# A nanobody against an Acidianus TrmB family regulator

The target was a TrmB family transcriptional regulator from Acidianus.

Target sequence: MERESISRYSSVLSTNSGLKVRSDQLIKAIYGLSETDLMVLKALTELNNATANQISKRINVNKSSVIKSLKILNERGFVERSKSRSAGKGRPTFVYTINIQLPSKIREDLKQLAESF

Starting nanobody, numbered sequentially along the chain: QVQLQESGGGLVAAGGSLRLSCAASGNISRIITMGWYRQAPGKERELVASISIFGFTDYADSVKGRFTISRDNAKNTVYLAMASLKPEDTAVYYCAAIDQRDGYYDAYDESAYDYWGQGTQVTVSS

This is the structural model for those sequences.
Amino acid sequence: MERESISRYSSVLSTNSGLKVRSDQLIKAIYGLSETDLMVLKALTELNNATANQISKRINVNKSSVIKSLKILNERGFVERSKSRSAGKGRPTFVYTINIQLPSKIREDLKQLAESF
Amino acid sequence: QVQLQESGGGLVAAGGSLRLSCAASGNISRIITMGWYRQAPGKERELVASISIFGFTDYADSVKGRFTISRDNAKNTVYLAMASLKPEDTAVYYCAAIDQRDGYYDAYDESAYDYWGQGTQVTVSS
């Protein structure tokens, strides 16, 4: 069981017509993300330069599912992968971080979708 | 270098409401999370609420349902709407921010927060 602090809220987007949408659900819908993908994304707003194992432990999801989500998030431009040279055993470990430019990317993608509609 | 400026504190009767503001300025392009901490007299500083650049929010159990954190990206300002205030909410409230820096950090650790405001006093009278 995750912490009872109910940390899964997200901001609400509104229109003049009264439509209200949670920002995380909008992102999920337009990019085809699973609930696990959102959990991984949120974890990376909390953990920086985290390994897949650290993310797995944070959200209590098996490592293979986390790795799958990380690949999807990387393909969508949400996360970046790099190698940590502090691994110390001669083989670097992959670490993941949020793409800080993502809010701009999402706004541009929404604009393009609106034009195509 | 980032500067954080809080405003909106003051004295309010129990059951009342206040809205705190925190304006961020300077080299803010790498700020990934902003949040509010509070410290009551004789107590350790505690996280109240945080909001990330994607709109993910976290709340302390003690304020859930009463406080709402929000962000205006155009103004680089974060707000804490506080409702149903109790005397126990009396504290100095600090705005804080996390710079997406190299290396590992965990935003649940206070040490992850690189920048801090001066604090604004909130006093809730019974």

All structures and binding effects here are model predictions, and experiments might show otherwise.

## CDR2 and the target's N-terminal stretch

Let's begin with T to V at position 57, in the binder's CDR2, which was predicted to be binding-neutral. Threonine had hydrogen-bonded to the backbone of target Y9 through both its main chain and its side chain. Valine kept the main-chain bond and leaned on Y9 and S10, so the hydroxyl looked dispensable.

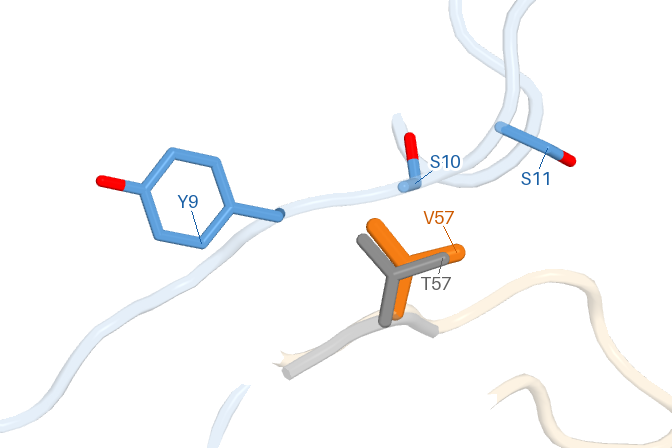
T to V at position 57 beside target Y9, S10 and S11, with the old side chain gray, the new one orange and the target's residues blue. Each close-up shows one of several predicted models, with close polar atoms joined by dashes; the discussion ignores those that don't recur across predictions.

With G to L at position 55, predicted binding strength was higher than for the running best. Leucine kept glycine's backbone pairing with target S11, bonded further to that residue and rested against S23. Binder F54 lost its hydrogen bond to S23, but filling the space beside the backbone probably outweighed that. This design became the running best.

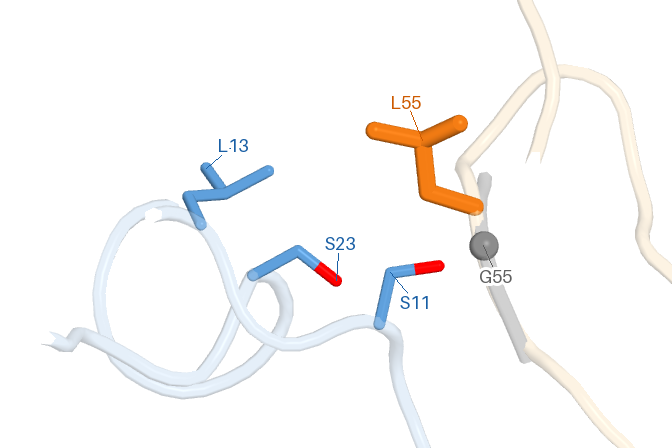
G to L at position 55, with target S11, L13 and S23.

## Across CDR2 and CDR3

Next came three swaps together: F to L at position 56, G to I at position 103 and Y to D at position 108. Modelled binding was far weaker, and the nanobody docked differently. Residue 56 left target L41, K42 and T45 for Y9, P103 and I106. Residue 103 moved from the target's N48–N49 loop to the region around R22, and residue 108 let go of target E46. No single swap could be blamed.

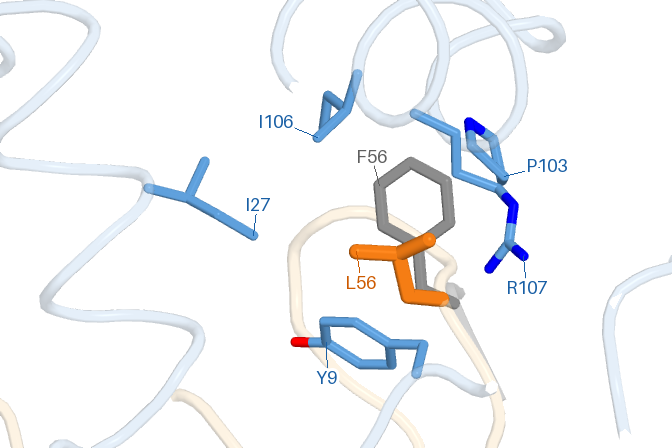
F to L at position 56, with the old binder laid onto the new pose, near target Y9, P103 and I106.

Y to F at position 104, in CDR3, was neutral for predicted binding. Both rings lay against target L47 and Q54, which suggested that the hydroxyl added little.

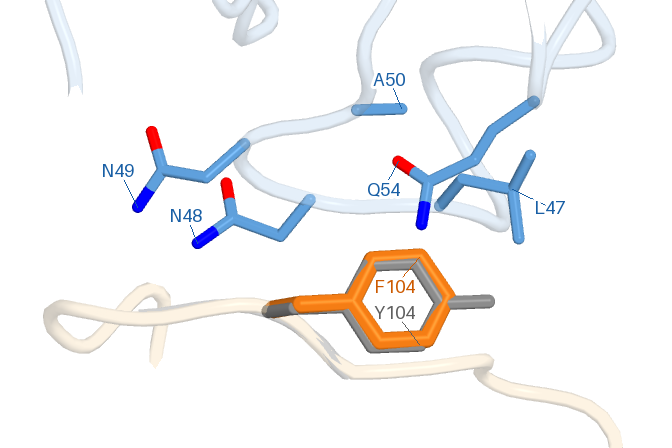
Y to F at position 104, with target L47, N48 and Q54.

For F to I at position 56, computed binding strength fell far below the running best. Phenylalanine had covered L41, K42 and T45 on a target helix. A shorter, branched side chain may be a poor substitute for that flat ring, but the complex could not be placed reliably, so we had no new contacts to read.

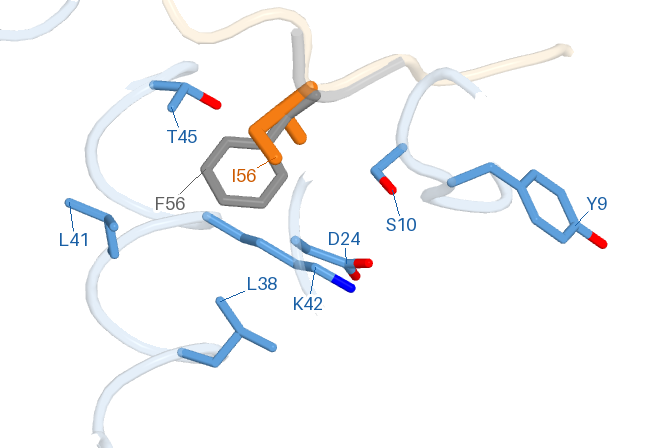
F to I at position 56, with target L41, K42 and T45.

After D to P at position 58, Y to M at position 104 and Y to S at position 105, predicted binding was weaker. Proline removed a negative charge near target E46 but only grazed the target. Methionine still touched target L47 and Q54, while serine moved the backbone pairing from N48 to L47. Packing was also lost against target T45, I98 and I100, which may have contributed, though the swaps could not be separated.

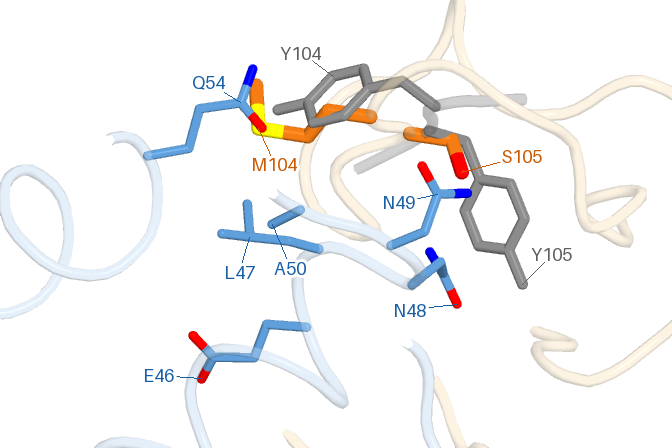
Y to M at position 104 and Y to S at position 105, with target L47, N48 and Q54.

Y to Q at position 59, in CDR2, came out binding-neutral in the model. Tyrosine had only brushed target Y9, and glutamine sat more closely against it. Elsewhere, binder D61 gained a hydrogen bond to target S7 and binder I32 slipped off target I100, with no evident net benefit.

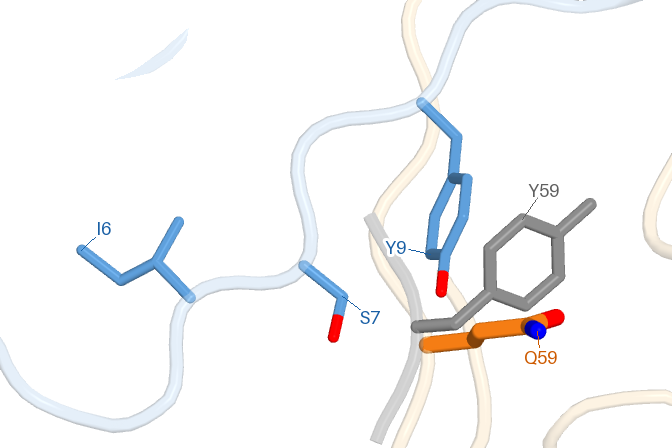
Y to Q at position 59, with target I6, S7 and Y9.

With T to N at position 57, predicted binding strength stayed about level with the running best. Asparagine traded packing on target Y9 for a hydrogen bond to S11. Notice that threonine, valine and asparagine all kept the backbone pairing with Y9, which seemed to matter more than the side chain.

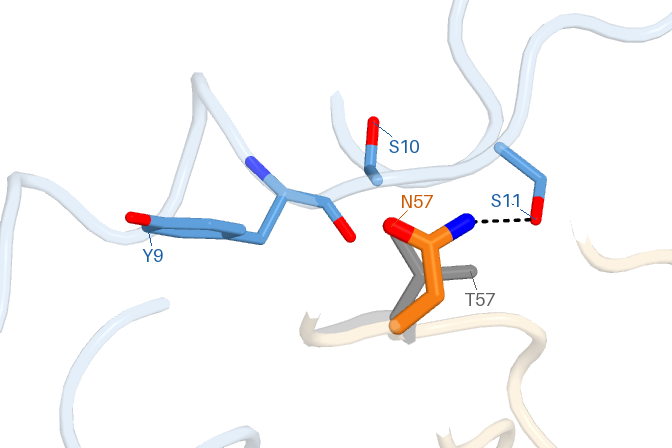
T to N at position 57, with target Y9, S10 and S11.

After T to V at position 57, D to L at position 99 and Y to S at position 104, computed binding was stronger. Valine kept the contacts with target Y9, and binder residue 99 had no lasting target contact in either form. Serine left target L47 and Q54 to hydrogen-bond with the backbone of N49, while binder L55 reached target L13. This trial could not apportion the credit, and all three swaps entered the running best.

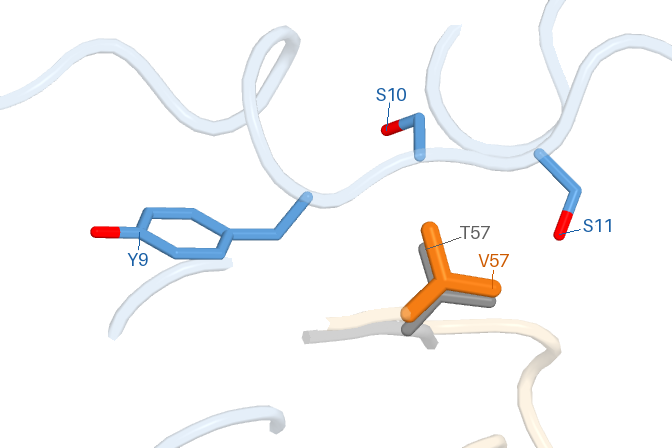
T to V at position 57, with target Y9, S10 and S11.

## CDR3 and the target's E46–N49 stretch

S to Y at position 104 was a predicted loss for binding. The restored ring lay on target L47, A50 and Q54, but the bond to N49 disappeared and binder L55 lost target L13. This reversal isolated serine's contribution: a small hydrogen-bonding side chain apparently suited this loop better than a ring.

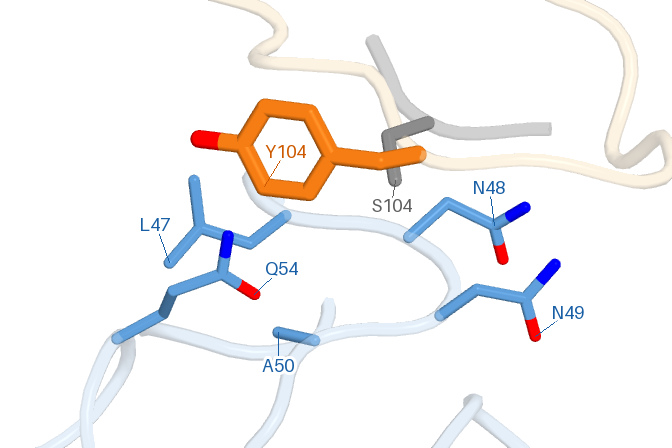
S to Y at position 104, with target L47, N49, A50 and Q54.

With R to G at position 101, S to G at position 104 and Y to L at position 105, modelled binding strength was far lower than for the running best. Residue 101 kept its backbone bond to target N48, but residue 104 lost its bond to N49. Leucine paired with the backbone of target E46 instead of L47. The added glycines may have loosened CDR3, although no swap's share was clear.

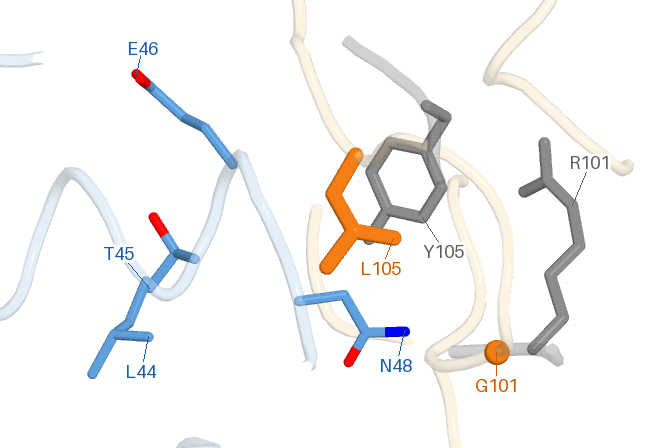
Y to L at position 105 and R to G at position 101, with the old binder laid onto the new pose, near target T45, E46 and N48.

Following D to E at position 102, S to K at position 104 and D to S at position 106, predicted binding was much weaker. Residue 102 remained marginal. Lysine lay against target L47 without the bond to N49, and serine at 106 gave up the salt bridge to target R58. Either loss could have mattered.

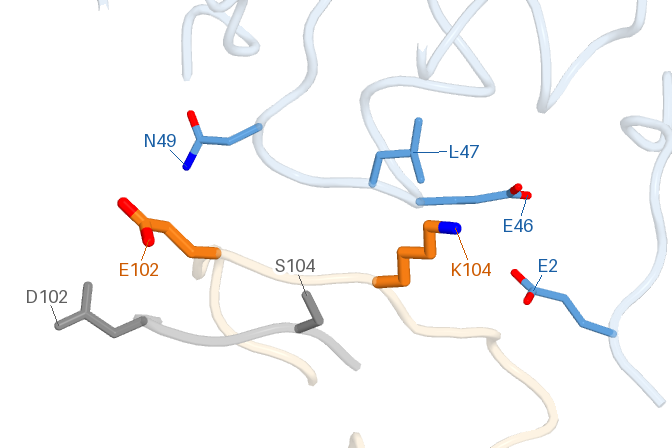
S to K at position 104 and D to E at position 102, with the old binder laid onto the new pose, near target E46, L47 and N49.

Y to H at position 108 was a loss for computed binding. Tyrosine had hydrogen-bonded to target E46 and rested against both E46 and R58. Histidine made no persistent contact, probably because it lacked the reach of the longer ring and its hydroxyl.

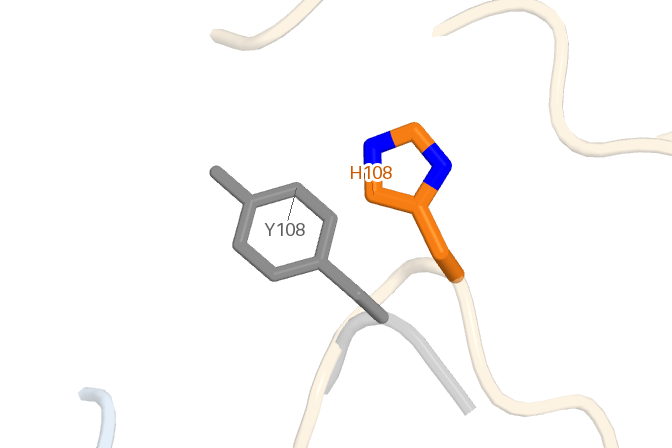
Y to H at position 108, with the old binder laid onto the new pose and no target residue close enough to draw.

## Around the target's L41–T45 helix and neighbouring loop

For T to Y at position 33, in CDR1, predicted binding strength was lower than for the running best. Threonine had scarcely met target T45, whereas tyrosine hydrogen-bonded to it. However, binder I32 lost target I98 and binder L55 lost target L13. The bulky ring may have disturbed more than its new bond repaid.

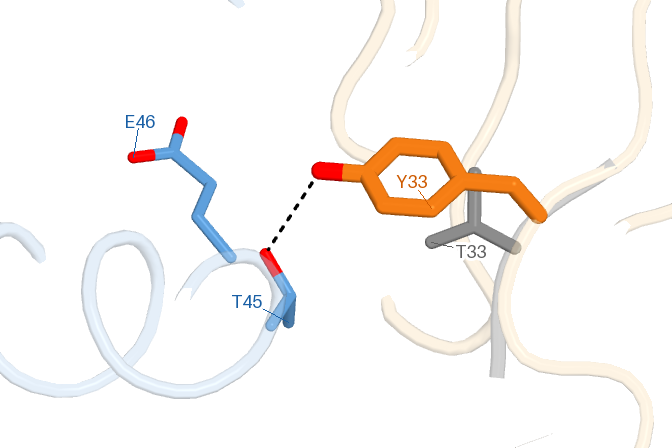
T to Y at position 33, with target T45 and E46.

After F to L at position 54, in CDR2, modelled binding was stronger. Phenylalanine had touched target L41, T45, F78, I98, L102 and I106, and leucine kept only L41, T45 and L102. Meanwhile, binder I53 regained target I100, and binder Y105 paired with the backbone of target N48 again. Perhaps the smaller side chain seated more easily in this hydrophobic pocket, though its own contacts did not explain the gain. This design became the running best.

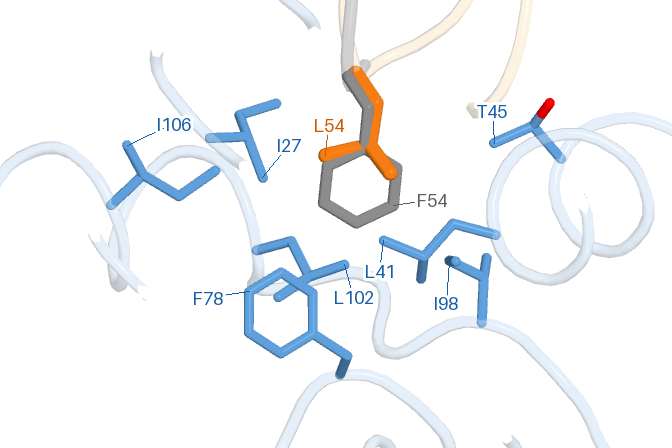
F to L at position 54, with target L41, T45, F78, I98, L102 and I106.

G to Q at position 103, in CDR3, was binding-neutral by prediction. The residue kept its backbone bond to target N48 and lost the one to N49, which neighbouring binder D102 took over. That handover may explain the tolerance.

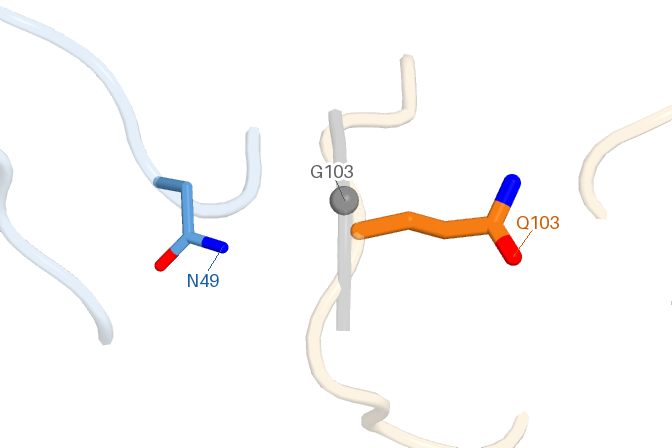
G to Q at position 103, with target N49.

With F to L at position 56, now on its own, predicted binding strength was below that of the running best. Leucine still touched target I6, Y9 and K42 but no longer L41, and binder L55 lost its backbone pairing with target S11. As with isoleucine, a smaller aliphatic group seemed unable to replace the ring.

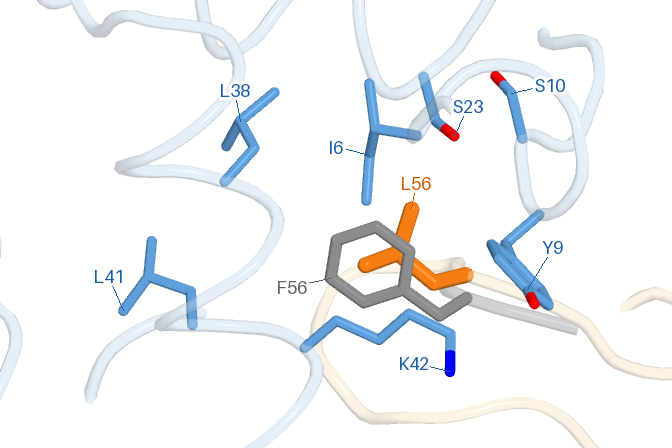
F to L at position 56, with target I6, Y9, L41 and K42.

## The whole interface

The best design overall carried F to L at position 54, G to L at position 55, T to V at position 57, D to L at position 99 and Y to S at position 104. It was predicted to bind far better than the starting nanobody, with a confidently modelled interface.

Final sequence: QVQLQESGGGLVAAGGSLRLSCAASGNISRIITMGWYRQAPGKERELVASISILLFVDYADSVKGRFTISRDNAKNTVYLAMASLKPEDTAVYYCAAILQRDGSYDAYDESAYDYWGQGTQVTVSS

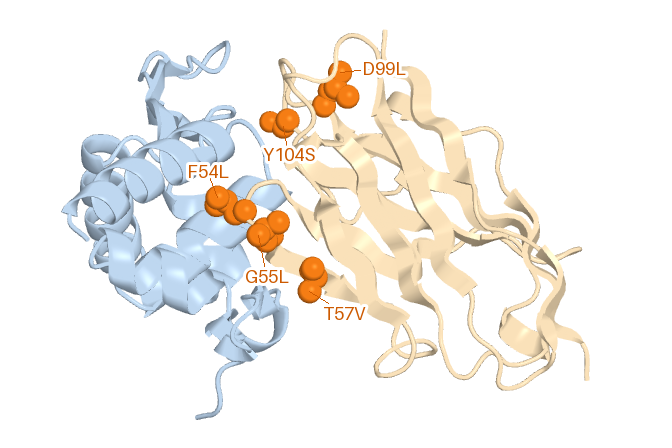
The whole final complex, with the target pale blue, the binder pale orange and the side chains that differ from the start as orange spheres.

So what does this target want? In CDR2, the predictions favored leucine at 54 in the pocket by target L41 and L102, leucine at 55 against target L13 and S23, and phenylalanine at 56 spanning target Y9 and L41. The backbones of binder 55 and 57 paired with target S11 and Y9, and position 57 accepted polar or nonpolar side chains.

In CDR3, they favored serine over tyrosine at 104, a backbone bonded along target E46 to N49, and tyrosine at 108 reaching target E46. The salt bridge from binder D106 to target R58 looked worth keeping, as did the contacts of binder I32, I53 and Q100 around target I100, though none was tested alone.

The predictions argued against smaller aliphatic residues at binder position 56, histidine at 108 and a bulky ring at 33 or 104. They did not reward extra contacts as such, so judge each swap by what it does to its neighbours too.